Antibody side chains at a mixed polar and nonpolar site on a RelE/ParE toxin

A site that sets exposed nonpolar side chains beside charged ones poses a double problem: a binder must cover the first without leaving the second stripped of water and partners. Here such a site spans strands and loops of a type II toxin-antitoxin system RelE/ParE family toxin from Embleya, and the binder is an antibody Fv. Every structure and change in binding described is a prediction, and none is a measurement.

Target sequence: MARYRVQFTDSAENNIAKLPATRQRQIKSAADSALGSDPYGNGSSSVRGNRDRRDVTLANAILTYEVSPNVVVVTVVQVVAPFG

Starting design: VH: EVQLVESGGGLVQPGGSLRLSCAASGFTLSSSVMNWVRQAPGKGLEWVGEINNIEGVITTHYAESVKGRFTISRDDSKNSLYLQMNSLKTEDTAVYYCARRTYTVINGQFRGSTFDPWGQGTTVTVSS VL: DIVMTQTPLSLSVTPGQPASISCKSSQSYYSDIFERFINWVLQKPGQSPQRLIYELSNRASGVPDRFSGSGSGTDFTLKISRVEAEDVGVYYCMQTLQGTTFGQGTKLEIK

Co-folded model of the target and the binder:
Amino acid sequence: MARYRVQFTDSAENNIAKLPATRQRQIKSAADSALGSDPYGNGSSSVRGNRDRRDVTLANAILTYEVSPNVVVVTVVQVVAPFG
Amino acid sequence: EVQLVESGGGLVQPGGSLRLSCAASGFTLSSSVMNWVRQAPGKGLEWVGEINNIEGVITTHYAESVKGRFTISRDDSKNSLYLQMNSLKTEDTAVYYCARRTYTVINGQFRGSTFDPWGQGTTVTVSS
Amino acid sequence: DIVMTQTPLSLSVTPGQPASISCKSSQSYYSDIFERFINWVLQKPGQSPQRLIYELSNRASGVPDRFSGSGSGTDFTLKISRVEAEDVGVYYCMQTLQGTTFGQGTKLEIK
């Protein structure tokens, strides 16, 4: 399976920026590793029946992302960290 | 049986200090996410703060109204949660409840969280 | 902070009649995960709060099936199909996804 480029929208970056720097690095590293390797895996679920709009728990944060398989890109659109 | 029992409430003057306790039984408090919630007389519920343990890292979070004045801690040997309240104000007058937060996790994925159980509450009155 | 807004704040119901309480969130999400972090809490007169509904629609142990929770997006509802005398108290919606915040509470009384 091809390795996906993982990118974040401005909105998702703003969600992450509210967290301590260590948490920001943990979340971004986990997203790059897990979603870059397999954007449809990691126990992720489709959002409202759209296979290419997904959510996943990584590094104790919930990431909502869109998969663009034709250009091999994952775009994270929202991050929620229930534990901070 | 899973239970939480608060104690340590009382009458205190503005600017004073008070420490509340919450004794847990039927579960291990140190491996749980624990919360304090308060209710001023005739008012609704207000979240005060939370202490959790994520992979050995203890973190605490507080409502803005109490940040810098209140400290949550726990004593694993006594299976007890504490709320240290300093620089008390009349608006801190309330019944204080402790509550356990539990998360539903399925295949490593967060599916929800809830507060269960709640303690019986202990009353703090801040008055001159 | 996420603000949870309940309506009505007070409700007076004839026994056997239905009741409905609305709760609206100030925050919306791209995902439907927020819905699973919606809870309802009941505080009966003179008692501490107790869990009523968790994960949007699951009844806590011992809660009768006349209670149901539902909703999506920013709009959530607690329904009681037939109100009974023991249902009196204050009902709070709460969210536990980003911090923890409660609605203002809805006081249910018997007419």
């Amino acid at each position: 399976m091809a390795r996906y480029r993982v990118q974040f929208t401005d909105s998702a970056e703003n969600n992450i920026a509210k967290l301590p720097a260590t948490r920001q690095r943990q979340i971004k590293s986990a997203a790059d590793s897990a979603l870059g390797s397999d954007p449809y895996g990691n126990g992720s679920s489709s959002v409202r029946g759209n296979r290419d709009r997904r959510d996943v728990t990584l590094a104790n944060a919930i990431l909502t992302y869109e998969v663009s398989p034709n250009v091999v890109v994952v775009t994270v659109v929202q991050v929620v960290a229930p534990f901070g | 049986e899973v239970q939480l029992v608060e104690s340590g409430g009382g009458l205190v003057q503005p600017g004073g200090s008070l420490r509340l306790s919450c004794a847990a039984s039927g579960f291990t408090l140190s491996s749980s996410v624990m919360n304090w919630v308060r209710q001023a007389p005739g008012k609704g519920l207000e979240w005060v703060g939370e202490i959790n343990n994520i992979e050995g890292v203890i973190t605490t979070h507080y409502a803005e109204s109490v940040k810098g004045r209140f400290t949550i801690s726990r004593d694993d040997s006594k299976n007890s949660l504490y709320l240290q309240m300093n620089s008390l104000k009349t608006e801190d007058t309330a019944v204080y409840y402790c509550a356990r937060r539990t998360y539903t996790v399925i295949n490593g994925q967060f599916r929800g969280s809830t507060f269960d159980p709640w303690g019986q509450g202990t009353t703090v009155t801040v008055s001159s | 902070d996420i603000v949870m807004t309940q309506t009505p704040l007070s409700l007076s119901v004839t026994p056997g009649q239905p009741a409905s309480i609305s709760c609206k969130s100030s925050q919306s999400y791209y995902s439907d995960i927020f819905e699973r972090f919606i809870n309802w809490v009941l505080q009966k007169p003179g008692q501490s709060p107790q869990r009523l509904i968790y994960e949007l629609s699951n009844r806590a142990s011992g809660v009768p099936d006349r209670f149901s929770g539902s909703g999506s997006g920013t709009d959530f509802t607690l329904k009681i199909s037939r109100v009974e005398a023991e249902d009196v108290g204050v009902y709070y919606c709460m969210q536990t996804l980003q911090g923890t915040t409660f609605g203002q509470g809805t006081k249910l009384e018997i007419k």

Numbering runs sequentially along each chain. Antibody residues are marked heavy or light, and all others belong to the target. The starting design serves as the first working design.

Trial 1 combines heavy Q109I in CDR-H3 with light Y29I and light Y30F in CDR-L1. Heavy Q109 hydrogen-bonds to the backbone of N42 and T57, light Y29 rests on Q78 and V80, and light Y30 lies against V77 and Q78. Predicted affinity decreases sharply. No reliable pose emerges, so the loss cannot be traced to a particular contact or swap.

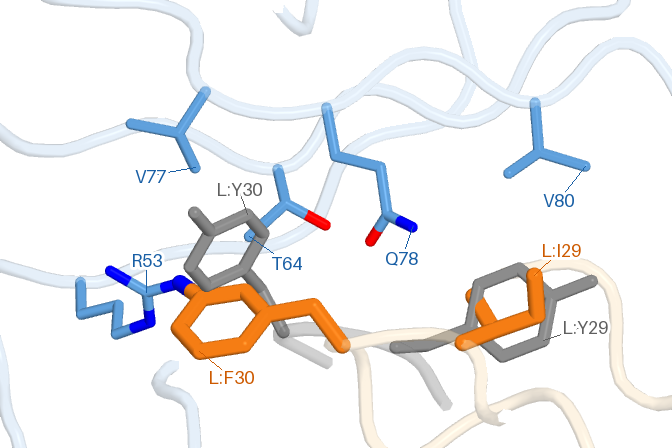
Light Y30F and light Y29I near target R53, V77, Q78 and V80, with old side chains gray, new ones orange and target residues blue. Here and below, any dashes link polar atoms that lie close in one sampled model; only those that persist from model to model count as bonds in the text.

Trial 2 makes light Y30E, replacing the same tyrosine, whose backbone also hydrogen-bonds to R48 and Q78. The swap is predicted to boost binding and enters the working design. Glutamate keeps the bond to R48 and forms a salt bridge with R53, while light D32 no longer sits near the like-charged D55. Better charge pairing around the loop may explain the gain.

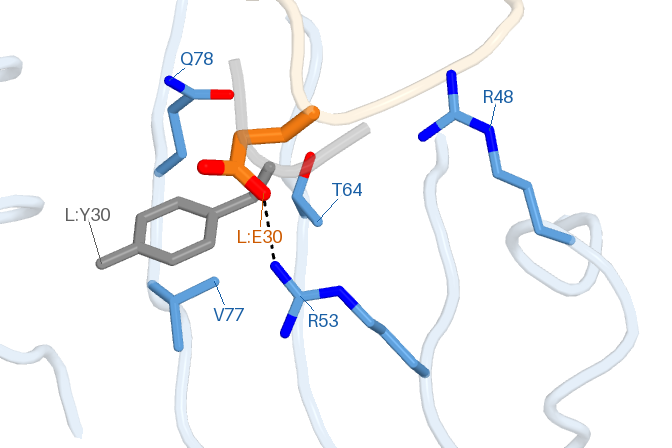
Light Y30E beside target R48, R53 and Q78.

Trial 3, light S31I, changes a CDR-L1 serine that hydrogen-bonds to the strand residue D55. It comes out behind in the prediction. Isoleucine only grazes D55 and T64, and probably suffers from having no hydroxyl to offer the carboxylate.

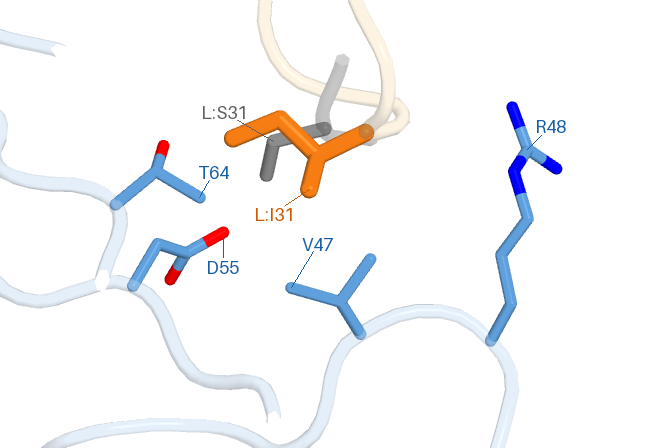
Light S31I beside target V47, D55 and T64.

In trial 4, light L97G removes a CDR-L3 side chain resting on V80. Predicted affinity decreases greatly. Glycine scarcely reaches V80, A81 or P82, which suggests that this nonpolar patch needs the cover leucine provides.

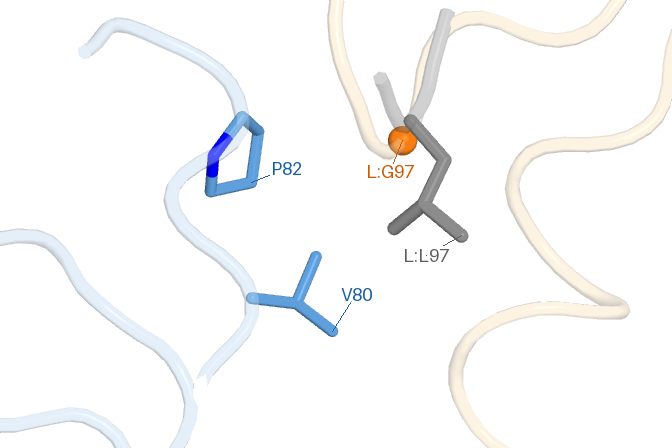
Light L97G near target V80 and P82.

Trial 5 joins heavy R101L, light I33Y and light F37V. The CDR-H3 arginine hydrogen-bonds to the P82 backbone and lies against F83; both CDR-L1 residues touch I62, and the phenylalanine also meets P82. The variant comes out far behind in the prediction. Tyrosine reaches I62, V80 and Q78, but the new leucine and valine hold no steady contact. Those losses plausibly outweigh the gain, though no swap is isolated.

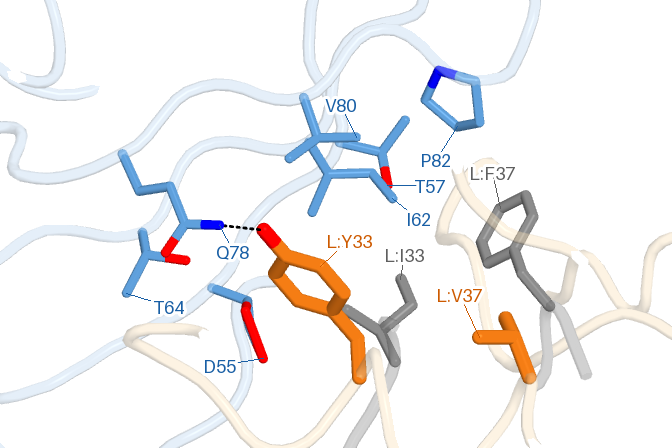
Light I33Y and light F37V among target I62, Q78, V80 and P82.

Trial 6 is heavy Y103P, at a CDR-H3 tyrosine lying against F83. Predicted affinity increases, and the swap is carried forward. Proline also touches F83, so the contacts do not explain the gain; its ring may restrain the loop in a suitable shape.

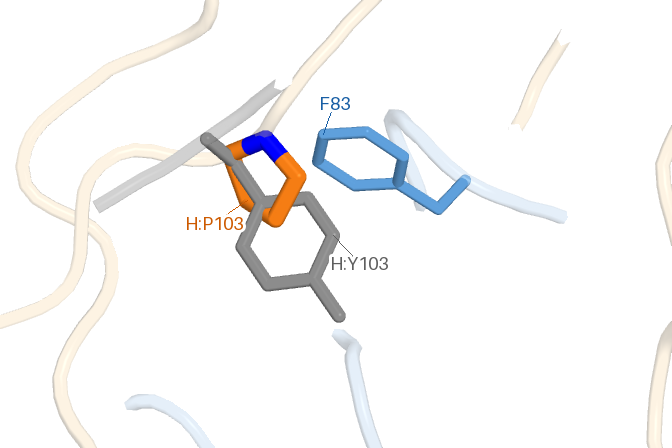
Heavy Y103P beside target F83.

Trial 7 brings together heavy T102I, heavy F110L and light E30D. In CDR-H3, the threonine brushes F83 and the phenylalanine nestles among T57, N60, I62, P82 and F83, while the light-chain glutamate pairs with R53. Predicted binding is essentially unchanged, and the working design stands. Leucine retains the nonpolar partners and a backbone bond to T57, aspartate keeps the salt bridge, and isoleucine still brushes F83. Similar chemistry may suffice here, although opposing effects could cancel.

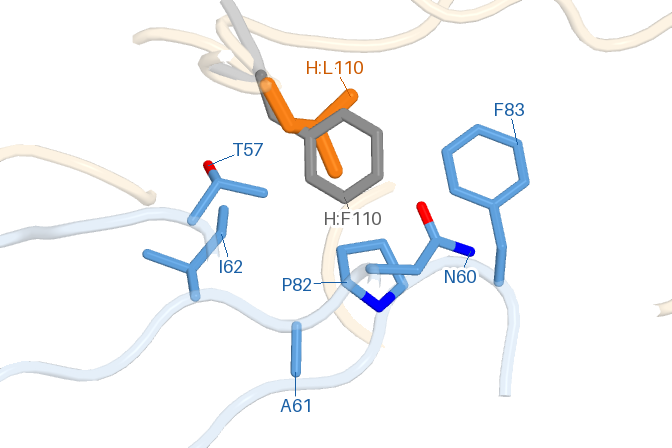
Heavy F110L among target T57, N60, I62, P82 and F83.

Trial 8 makes heavy V33A in CDR-H1, heavy R101E and light Y29I. Both heavy residues touch F83, and the tyrosine covers V80. Together the swaps are predicted to diminish binding. Alanine hardly reaches F83 and isoleucine leaves V80. Glutamate stays against F83 but cannot donate arginine's hydrogen bond to P82. Any of these losses could contribute.

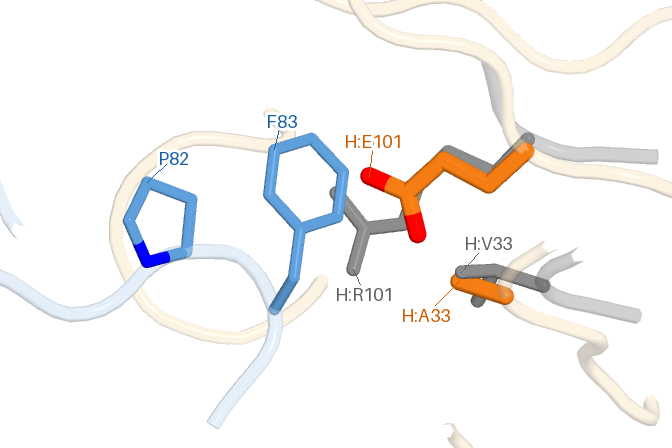
Heavy R101E and heavy V33A near target P82 and F83.

Trial 9, light F37R, replaces the ring lying on I62 and P82. Predicted affinity decreases steeply. Arginine makes only glancing contact with either, and new hydrogen bonds elsewhere do not compensate. A charged group is probably a poor substitute against these hydrocarbon side chains.

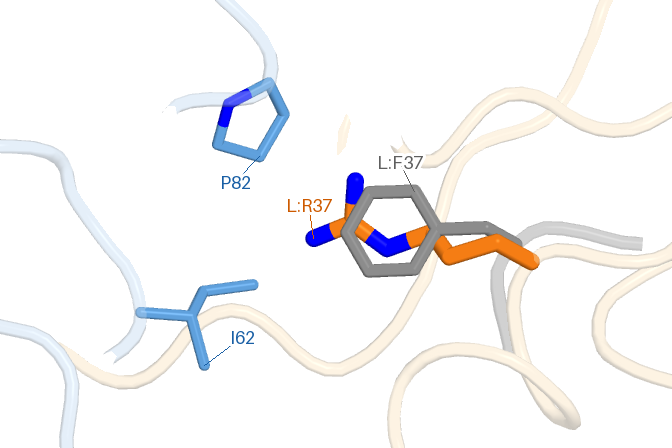
Light F37R beside target I62 and P82.

Trial 10 tests heavy T102V, where threonine only skims F83. The prediction is about level, and the swap is not kept. Valine has no lasting target contact, consistent with a position that contributes little directly.

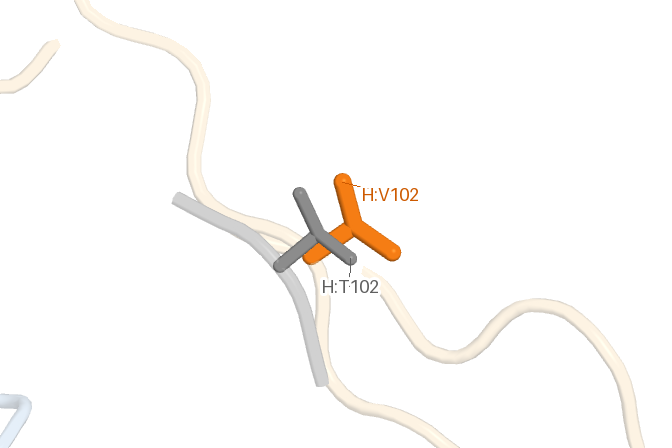
Heavy T102V, with no target residue close enough to be drawn.

Trial 11 combines heavy N52D in CDR-H2, heavy G108V in CDR-H3 and light S31G. The asparagine hydrogen-bonds to the F83 backbone, the glycine grazes T57, and the serine touches V47 and bonds to D55. This set is predicted to diminish binding severely. Neither new heavy residue holds a contact, and light G31 keeps only its backbone bond to R48. The missing hydrogen bonds are a likely cause, but the blame cannot be apportioned.

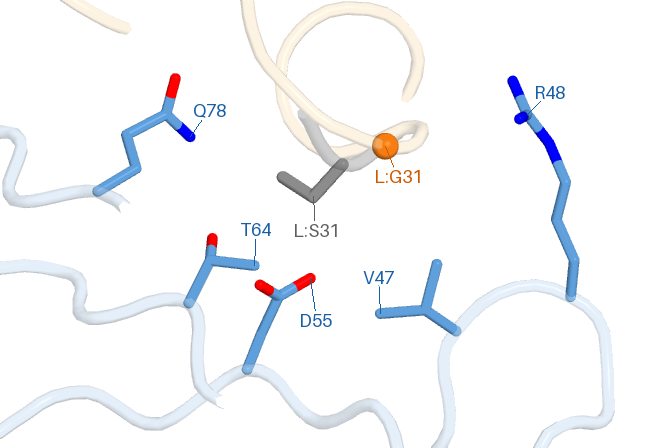
Light S31G near target V47, R48 and D55.

Trial 12 makes heavy F110H, changing the ring seated among T57, N60, I62, P82 and F83. It comes out behind in the prediction. Histidine adds a hydrogen bond to N60 but gives up P82, which leucine retained. Nonpolar contact appears to be worth more here than the extra bond.

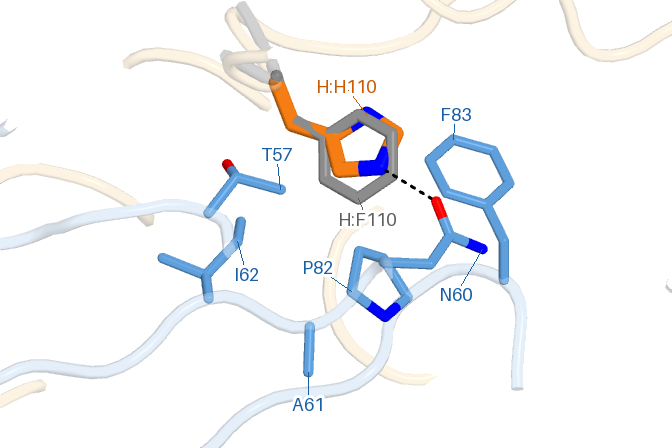
Heavy F110H among target T57, N60, I62, P82 and F83.

Trial 13 introduces heavy N53E and heavy E55N in CDR-H2, with light Q98L in CDR-L3. Heavy N53 has no stable partner, heavy E55 leans on the helix residue Q26, and light Q98 touches V80. The variant comes out ahead in the prediction and becomes the working design. Heavy N55 hydrogen-bonds to Q26, heavy E53 remains unengaged, and light L98 just brushes V80. Elsewhere, light D32 gains a salt bridge with R48, and light F34 settles on I62 and Q78. The benefit may be partly indirect, and no single swap can claim it.

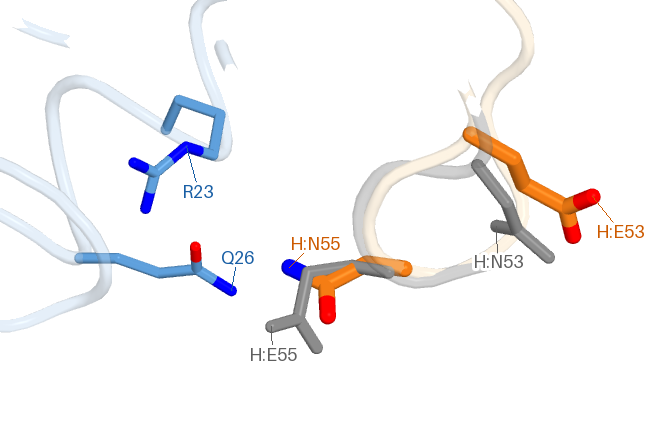
Heavy E55N and heavy N53E with target R23 and Q26.

Trial 14 makes light E30D alone, at a glutamate that now only skims V47 and R48. Predicted affinity decreases. Aspartate forms a salt bridge with R53, but light S31 loses its bond to D55, light D32 its bridge to R48, and light F34 its contact with I62. The shorter side chain may reach R53 only by drawing the loop away from its other partners.

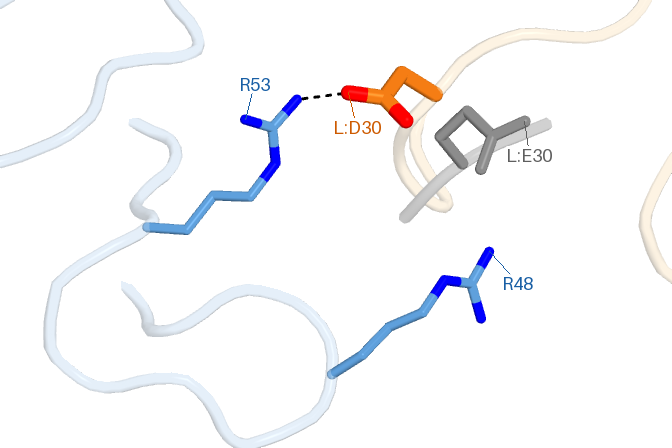
Light E30D near target R48 and R53.

Trial 15 combines heavy G112A in CDR-H3 with light E30M and light E35D. The glycine grazes F83, light E30 skims V47 and R48, and light E35 forms a salt bridge with R48. The variant comes out far behind in the prediction. Methionine lies against R53 and V77, while alanine and aspartate make no steady contact. The pose shifts, and heavy Q109 loses G43 and T57, so the damage probably extends beyond the swapped positions.

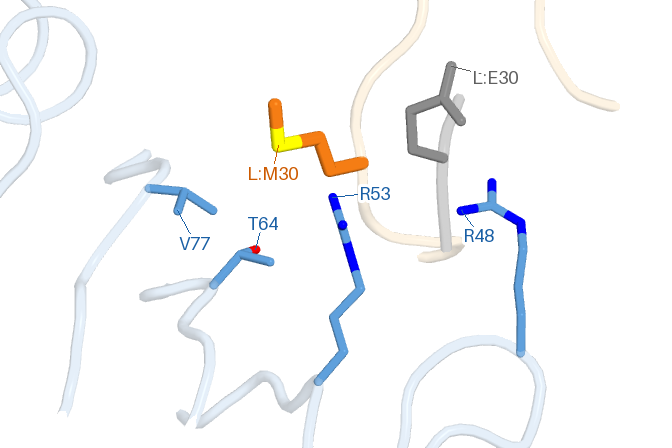
Light E30M near target R48, R53 and V77.

The best design overall is that of trial 13, which comes out far ahead of the start in the prediction. It carries heavy N53E, heavy E55N, heavy Y103P, light Y30E and light Q98L.

Final design: VH: EVQLVESGGGLVQPGGSLRLSCAASGFTLSSSVMNWVRQAPGKGLEWVGEINEINGVITTHYAESVKGRFTISRDDSKNSLYLQMNSLKTEDTAVYYCARRTPTVINGQFRGSTFDPWGQGTTVTVSS VL: DIVMTQTPLSLSVTPGQPASISCKSSQSYESDIFERFINWVLQKPGQSPQRLIYELSNRASGVPDRFSGSGSGTDFTLKISRVEAEDVGVYYCMQTLLGTTFGQGTKLEIK

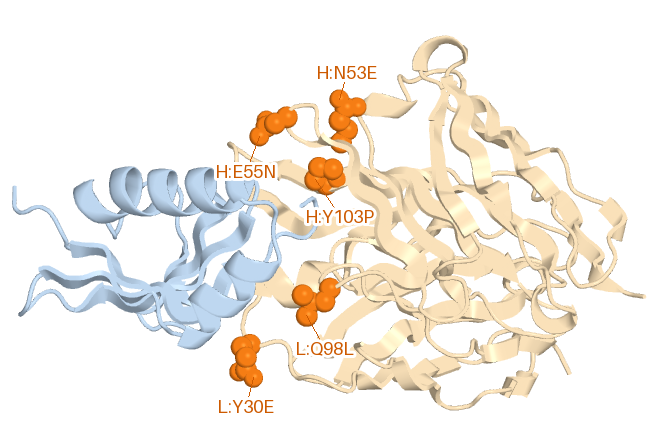
The whole final complex, with the target pale blue, the binder pale orange and side chains that differ from the start as orange spheres.

For this target, the predictions favor nonpolar cover over I62, V80, P82 and F83, supplied by heavy F110, light F37 and light L97, with proline preferred to tyrosine at heavy 103. Around that patch they favor hydrogen-bond donors: the small light S31 for D55 and, on evidence from combined swaps only, heavy N52, heavy R101 and heavy Q109 for the target backbone. Acidic CDR-L1 residues appear to suit the region around R48, with glutamate the preferred choice at light 30. The predictions argue against shrinking the nonpolar cover drastically, putting polar or charged groups into it, or gaining a salt bridge at the expense of neighboring contacts.